Scientist: The target is a ferredoxin from the FCB group.

Target sequence: MSVIIFHRRNKCIGCHYCVDVAPDFFYMDEQDGKASLIDSTEKKGIFTIKVLNQLAENAKQAQSVCPMKIIEVRPLNLSST

Starting minibinder: SMKEEAKRIFLEFVEKYKNDPKKFAEEFPKYGFPVFKVLEGEDRKKFIEYERKIAEKYPNPSKEDIRDIRDFVESVL

Folding the sequences together gives this model.
Amino acid sequence: MSVIIFHRRNKCIGCHYCVDVAPDFFYMDEQDGKASLIDSTEKKGIFTIKVLNQLAENAKQAQSVCPMKIIEVRPLNLSST
Amino acid sequence: SMKEEAKRIFLEFVEKYKNDPKKFAEEFPKYGFPVFKVLEGEDRKKFIEYERKIAEKYPNPSKEDIRDIRDFVESVL
């Protein structure tokens, strides 16, 4: 049903690729030239947002194009482990 | 065309920084984006794979990695 989008923003190199394929989830932040995950919550340098899986297609594209592999889209599974 | 312009921008960038690997890696996002925008499918995936090799070796990507991405761009554009 839902997925969590993770963004390790501090490792972003500013390539703009994620914004190009996923403007609904990412924008280029003028303060430091890095991408920012829209409406995300930050904890320990990792930015996250929960979205319905059916709305996450562009975020999955962003995961595939990130040269730093700092974008991850994971199923929400609270009972695993 | 957009492809010819992207190719020109990227190859000039490679020539400018081919002897400065650290700066090449740091500036790559600015000059690689035009190539990303005009590539699609498998060619885009390969371009990103070449970029990853450079980014993971920062601050010291090899001259071979820089040559390989240049040769790739020349071959597909």

All structures and binding effects here are computed, not measured.

What happens if the binder takes Lys45 to Gln and Glu51 to His, both in helix 3?

Colleague: Predicted affinity increases, and this mutant becomes the reference for further substitutions. Lys45 has no stable contact, whereas Gln45 hydrogen-bonds to the backbone of target Ser64. His51 keeps the glutamate's hydrogen bond to target Tyr17 and packs against Ile13 instead of Pro67, while binder Pro29 loses Ile13. Either substitution could account for the gain.

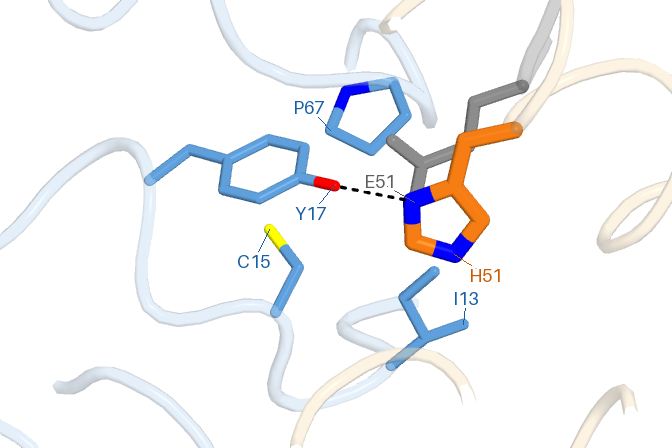
Glu51 to His, with the old side chain gray, the new one orange, and target Ile13, Cys15, Tyr17 and Pro67 blue. Only one of the repeated predictions is pictured each time, with dashes for its possible hydrogen bonds; the description keeps to bonds found in a majority of the models.

Scientist: What about Phe28 to Leu in helix 2, with Ala55 to Tyr in helix 3?

Colleague: That mutant is far inferior by the score. Phe28 only grazes target Tyr17, as Ala55 does Ile13 and Met68. The mutant cannot be placed reliably, and such light contacts do not explain why.

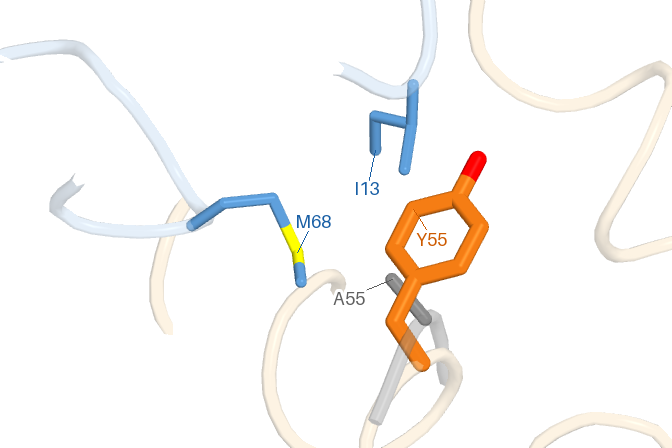
Ala55 to Tyr, overlaid beside target Ile13 and Met68.

Scientist: And Phe36 to Met with Ile48 to Met?

Colleague: Predicted affinity decreases sharply. From helix 2, Phe36 covers target Tyr17, Asp20, Val21 and Val65; from helix 3, Ile48 meets Tyr17, Val65 and Pro67. Both methionines instead meet target His16 in another pose. Flexible chains may fit this largely hydrophobic patch less well than a ring and a branched chain.

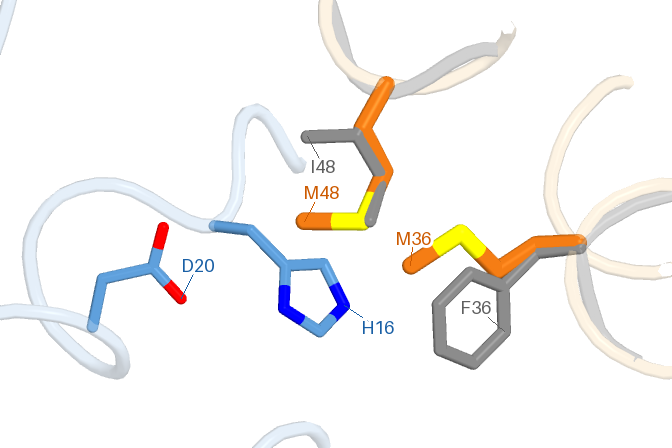
Phe36 to Met and Ile48 to Met, overlaid near target His16 and Asp20.

Scientist: How do Phe28 to Trp and Phe36 to Trp fare?

Colleague: They are inferior by the score. The binder shifts, with Trp28 brushing target Ile13 and Gly14, and Trp36 lying against His16. One or both larger rings may not fit around target Tyr17.

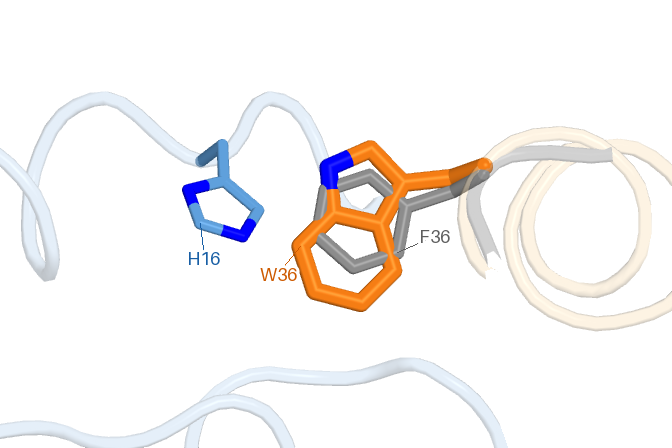
Phe36 to Trp, overlaid near target His16.

Scientist: What does Glu64 to Lys do in binder helix 4?

Colleague: Predicted affinity is essentially unchanged, so the reference stays. Neither side chain holds a target contact, which probably explains why reversing the charge matters little.

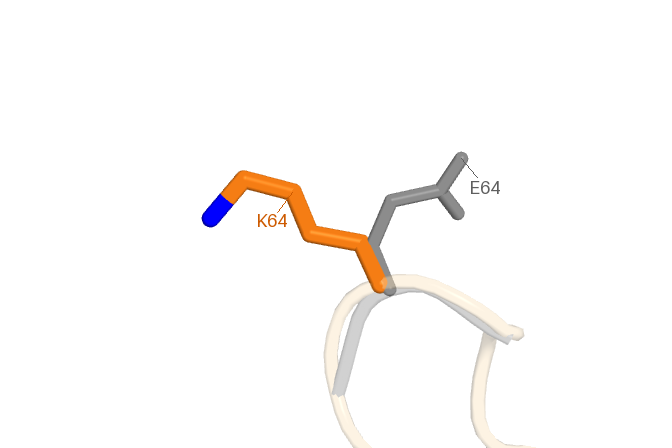
Glu64 to Lys, with no target residue nearby.

Scientist: And Phe33 to Trp in helix 2, with Ile48 to Val?

Colleague: This pair is superior by the score and becomes the reference. Phe33 rests against target His16, Tyr17 and Asp20. Trp33 gives up Tyr17 but adds a hydrogen bond to Asp20, which its ring NH makes possible. The smaller Val48 keeps target Tyr17 and Val65 while losing Pro67. Elsewhere, binder Pro29 trades target Gly14 for Ile13, and binder Arg52 gains hydrogen bonds to the backbone of target Ser64 and Cys66. The credit cannot be divided between the substitutions.

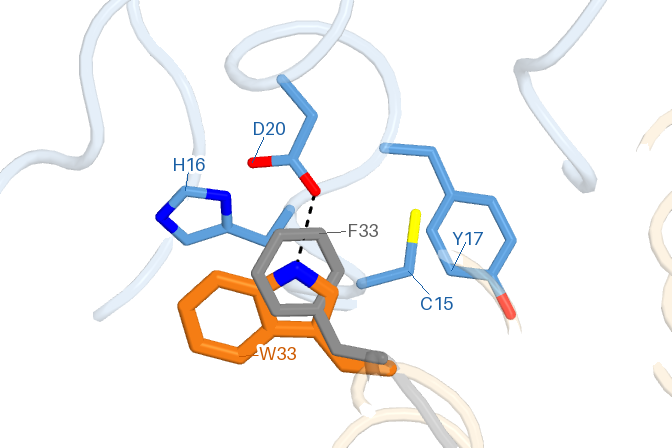
Phe33 to Trp beside target Cys15, His16, Tyr17 and Asp20.

Scientist: What about Val48 to Phe and Glu56 to Asp, both in helix 3?

Colleague: Predicted affinity decreases greatly. In a rearranged complex, Phe48 meets target His16, and Asp56 hydrogen-bonds to Tyr17, whereas Glu56 skims target Lys69. The ring may be too bulky for the valine's place, though the shorter acid could contribute.

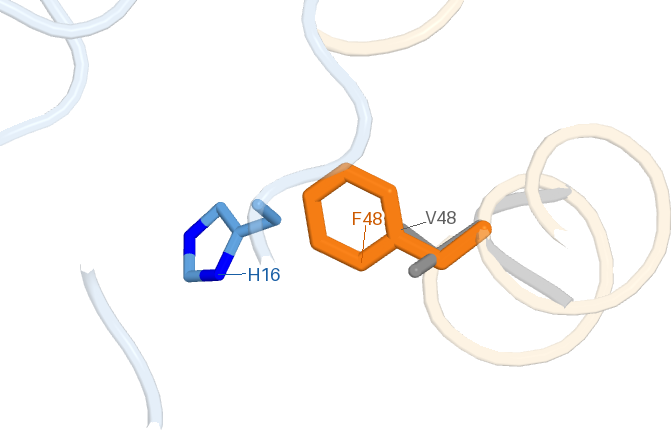
Val48 to Phe, overlaid near target His16.

Scientist: And Trp33 to Ala alone?

Colleague: By the score, it is far inferior. The packing against target His16 and Asp20 disappears along with the hydrogen bond, and the repositioned Ala33 just reaches target Glu30 and Gly33. This suggests that the large ring anchors the binder.

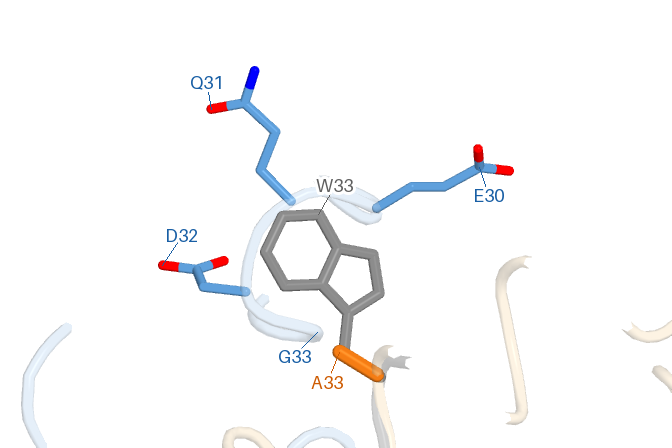
Trp33 to Ala, overlaid near target Glu30, Gln31, Asp32 and Gly33.

Scientist: What comes of Pro29 to Leu in helix 2, with His51 to Tyr?

Colleague: A large decrease in predicted affinity. In the reference, Pro29 sits against target Ile13 and Cys15, while His51 hydrogen-bonds to Tyr17 and touches Pro67. Larger side chains may crowd these spots, but no dependable pose emerges to show it.

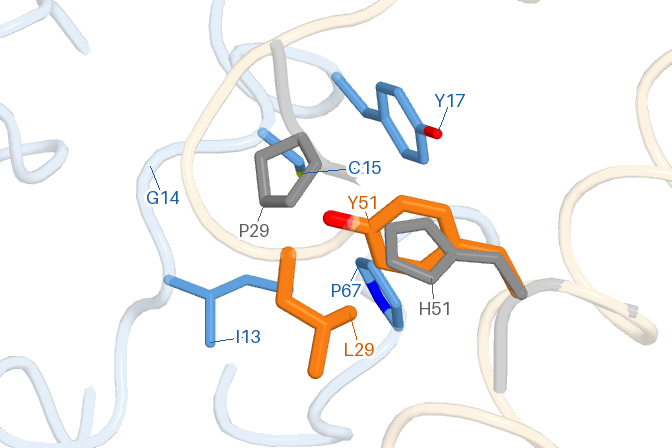
Pro29 to Leu and His51 to Tyr, overlaid beside target Ile13, Cys15, Tyr17 and Pro67.

Scientist: How about Phe28 to Met?

Colleague: It is far inferior by the score, with no trustworthy placement. The faint contact of Phe28 with target Tyr17 hardly explains that. Perhaps the ring supports the binder's own fold.

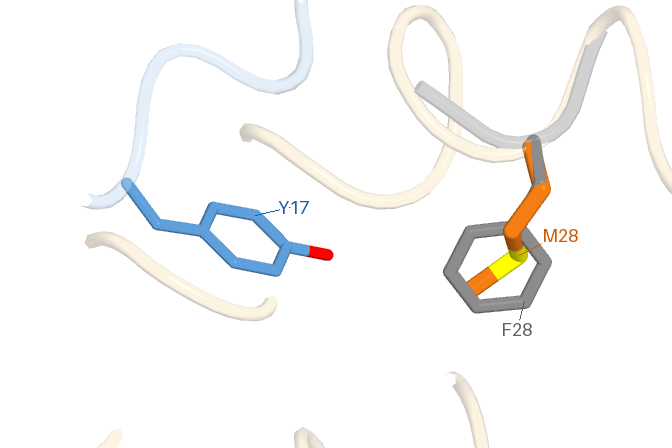
Phe28 to Met, overlaid beside target Tyr17.

Scientist: And Phe47 to Met with Glu56 to Val, in helix 3?

Colleague: Predicted affinity decreases steeply, and the pose is uncertain. The original residues only brush target Tyr17 and Lys69, respectively, so the contacts leave the cause open.

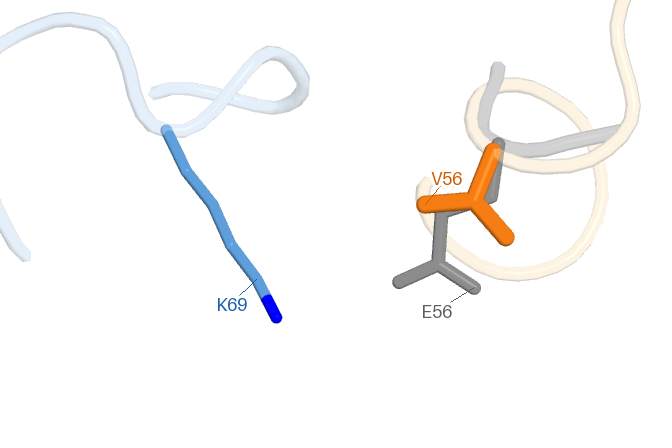
Glu56 to Val, overlaid beside target Lys69.

Scientist: What does Val48 to Arg do?

Colleague: It makes the binder far inferior by the score. Arg48 lies against target His16 in an altered pose, having left Tyr17 and Val65. A long, charged chain probably suits that hydrophobic spot poorly.

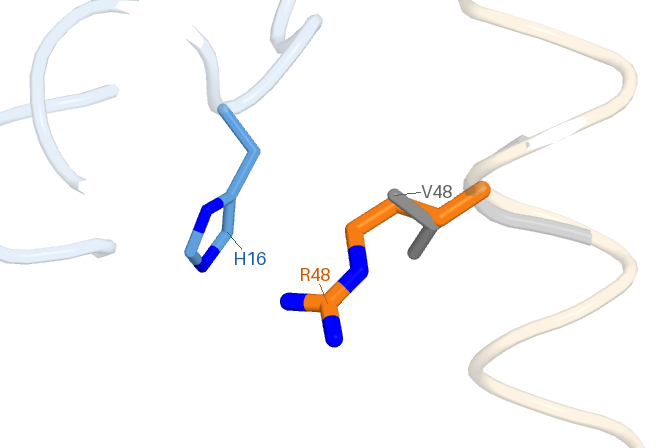
Val48 to Arg, overlaid near target His16.

Scientist: And Ala55 to Met?

Colleague: Predicted affinity increases, making this the reference. Alanine scarcely reaches target Pro67 and Met68, while methionine packs against Ile13 and Met68. Its longer nonpolar chain seems to fill space that alanine leaves empty.

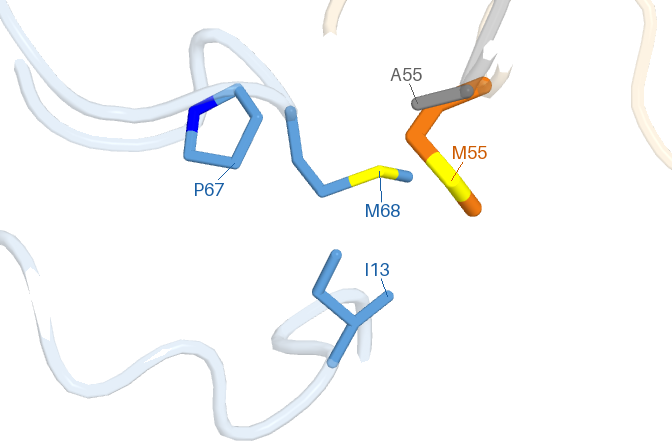
Ala55 to Met beside target Ile13, Pro67 and Met68.

Scientist: What about Met55 to Asn?

Colleague: That is inferior by the score, so Met55 stays. Asn55 keeps target Met68 and hydrogen-bonds to the Pro67 backbone, but loses Ile13. The polar bond apparently does not repay the lost hydrophobic packing.

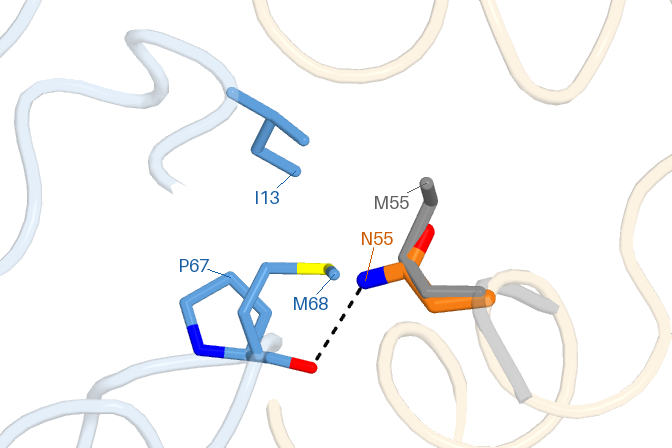
Met55 to Asn beside target Ile13, Pro67 and Met68.

Scientist: And Gly32 to Val with Trp33 to Gly, in helix 2?

Colleague: Predicted affinity decreases greatly, and no convincing complex is found. Gly33 has no side chain to offer target His16 and Asp20, and may loosen the helix. Valine might also crowd target Tyr17, which Gly32 grazes.

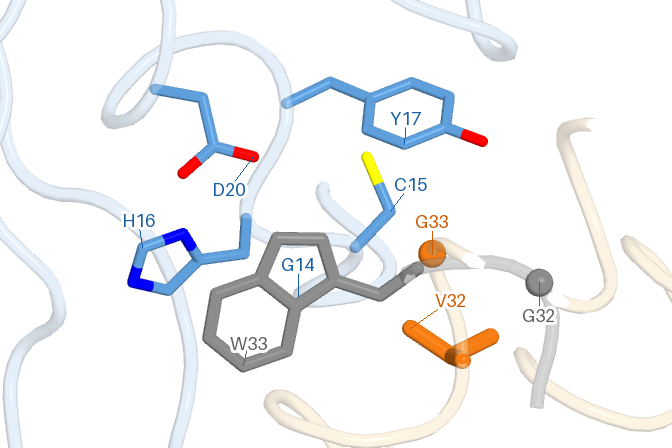
Gly32 to Val and Trp33 to Gly beside target His16, Tyr17 and Asp20.

Scientist: How does Val48 to Glu fare?

Colleague: It is far inferior by the score and lacks a reliable pose. Burying a carboxylate where valine meets target Tyr17 and Val65 is probably costly. Neither charge appears welcome here.

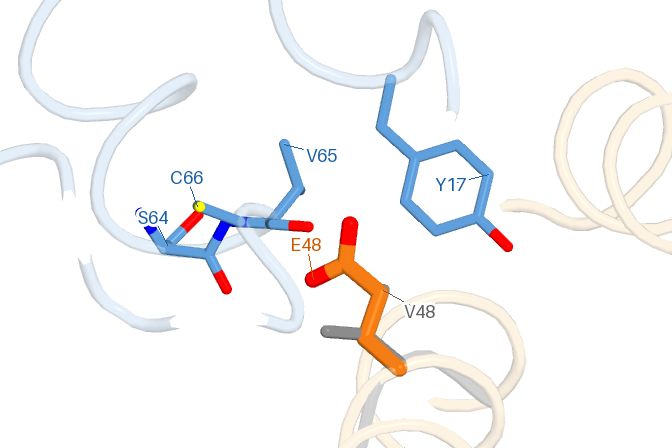
Val48 to Glu, overlaid beside target Tyr17, Ser64, Val65 and Cys66.

Scientist: What about Trp33 to Ser with Phe36 to Val?

Colleague: Predicted affinity decreases sharply. Ser33 still hydrogen-bonds to target Asp20 but loses the ring's packing, and Val36 retains only Tyr17. Binder Arg52 loses its bond to target Gln63, and binder Glu56 its salt bridge with target Lys69. New contacts from binder Lys37 and Arg44 to target Asp20 and Val65 do not compensate. The aromatic surfaces seem to matter beyond the hydrogen bond.

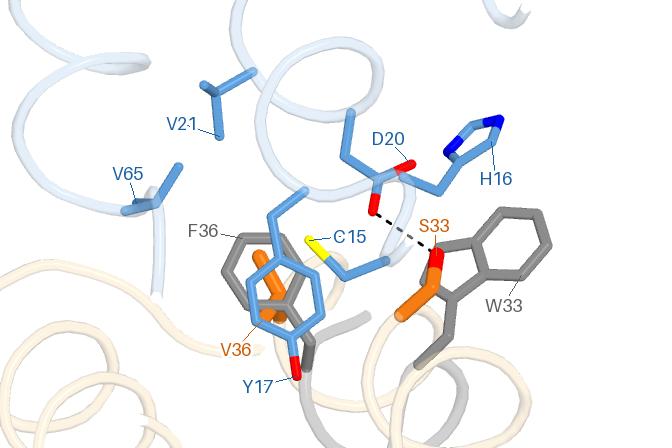
Trp33 to Ser and Phe36 to Val beside target His16, Tyr17, Asp20, Val21 and Val65.

Scientist: And Phe28 to Met with Arg52 to Lys?

Colleague: The mutant is far inferior by the score. From helix 3, Arg52 hydrogen-bonds to the backbone of target Gln63, Ser64 and Cys66 and lies against Pro67 and Lys69. In a changed pose, Lys52 meets only target Met68, and Met28 has no lasting contact. Lysine probably cannot reproduce arginine's spread of hydrogen bonds, but Met28 alone is already very damaging, so lysine's share is unclear.

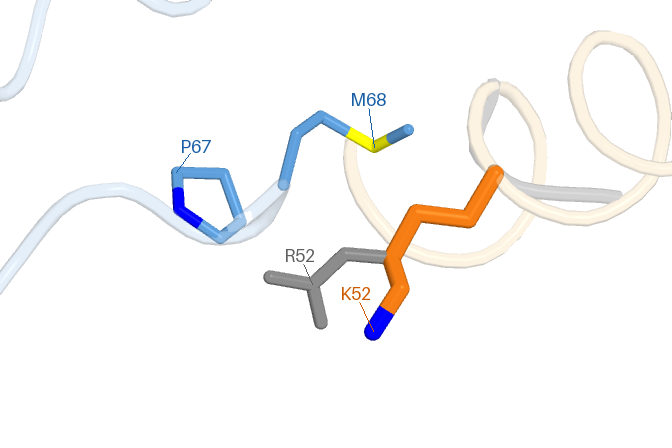
Arg52 to Lys, overlaid near target Pro67 and Met68.

Scientist: Which design is best overall?

Colleague: The one carrying Phe33 to Trp, Lys45 to Gln, Ile48 to Val, Glu51 to His and Ala55 to Met. It is far superior to the start by the score, and its interface is predicted with confidence.

Final sequence: SMKEEAKRIFLEFVEKYKNDPKKFAEEFPKYGWPVFKVLEGEDRQKFVEYHRKIMEKYPNPSKEDIRDIRDFVESVL

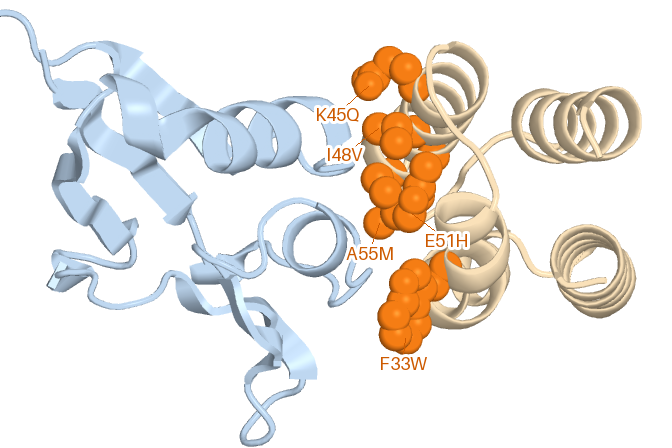
The final complex, with the target pale blue, the binder pale orange, and side chains that differ from the start as orange spheres.

Scientist: So what does this target want from a binder?

Colleague: On helix 2, the predictions favor Trp33 against target His16 and Asp20, Phe36 over target Tyr17, Val21 and Val65, and compact Pro29 beside target Ile13 and Cys15. On helix 3, they favor small, nonpolar Val48 at target Tyr17 and Val65, and longer Met55 reaching target Ile13 and Met68. Polar contacts complete the interface: binder His51 bonds to target Tyr17, binder Gln45 and Arg52 to the target backbone around Ser64, and binder Glu56 to target Lys69.

They disfavor charge at binder position 48, and probably bulk too, along with small residues at 33 and a short polar one at 55. They also favor keeping binder Phe28, although it hardly meets the target.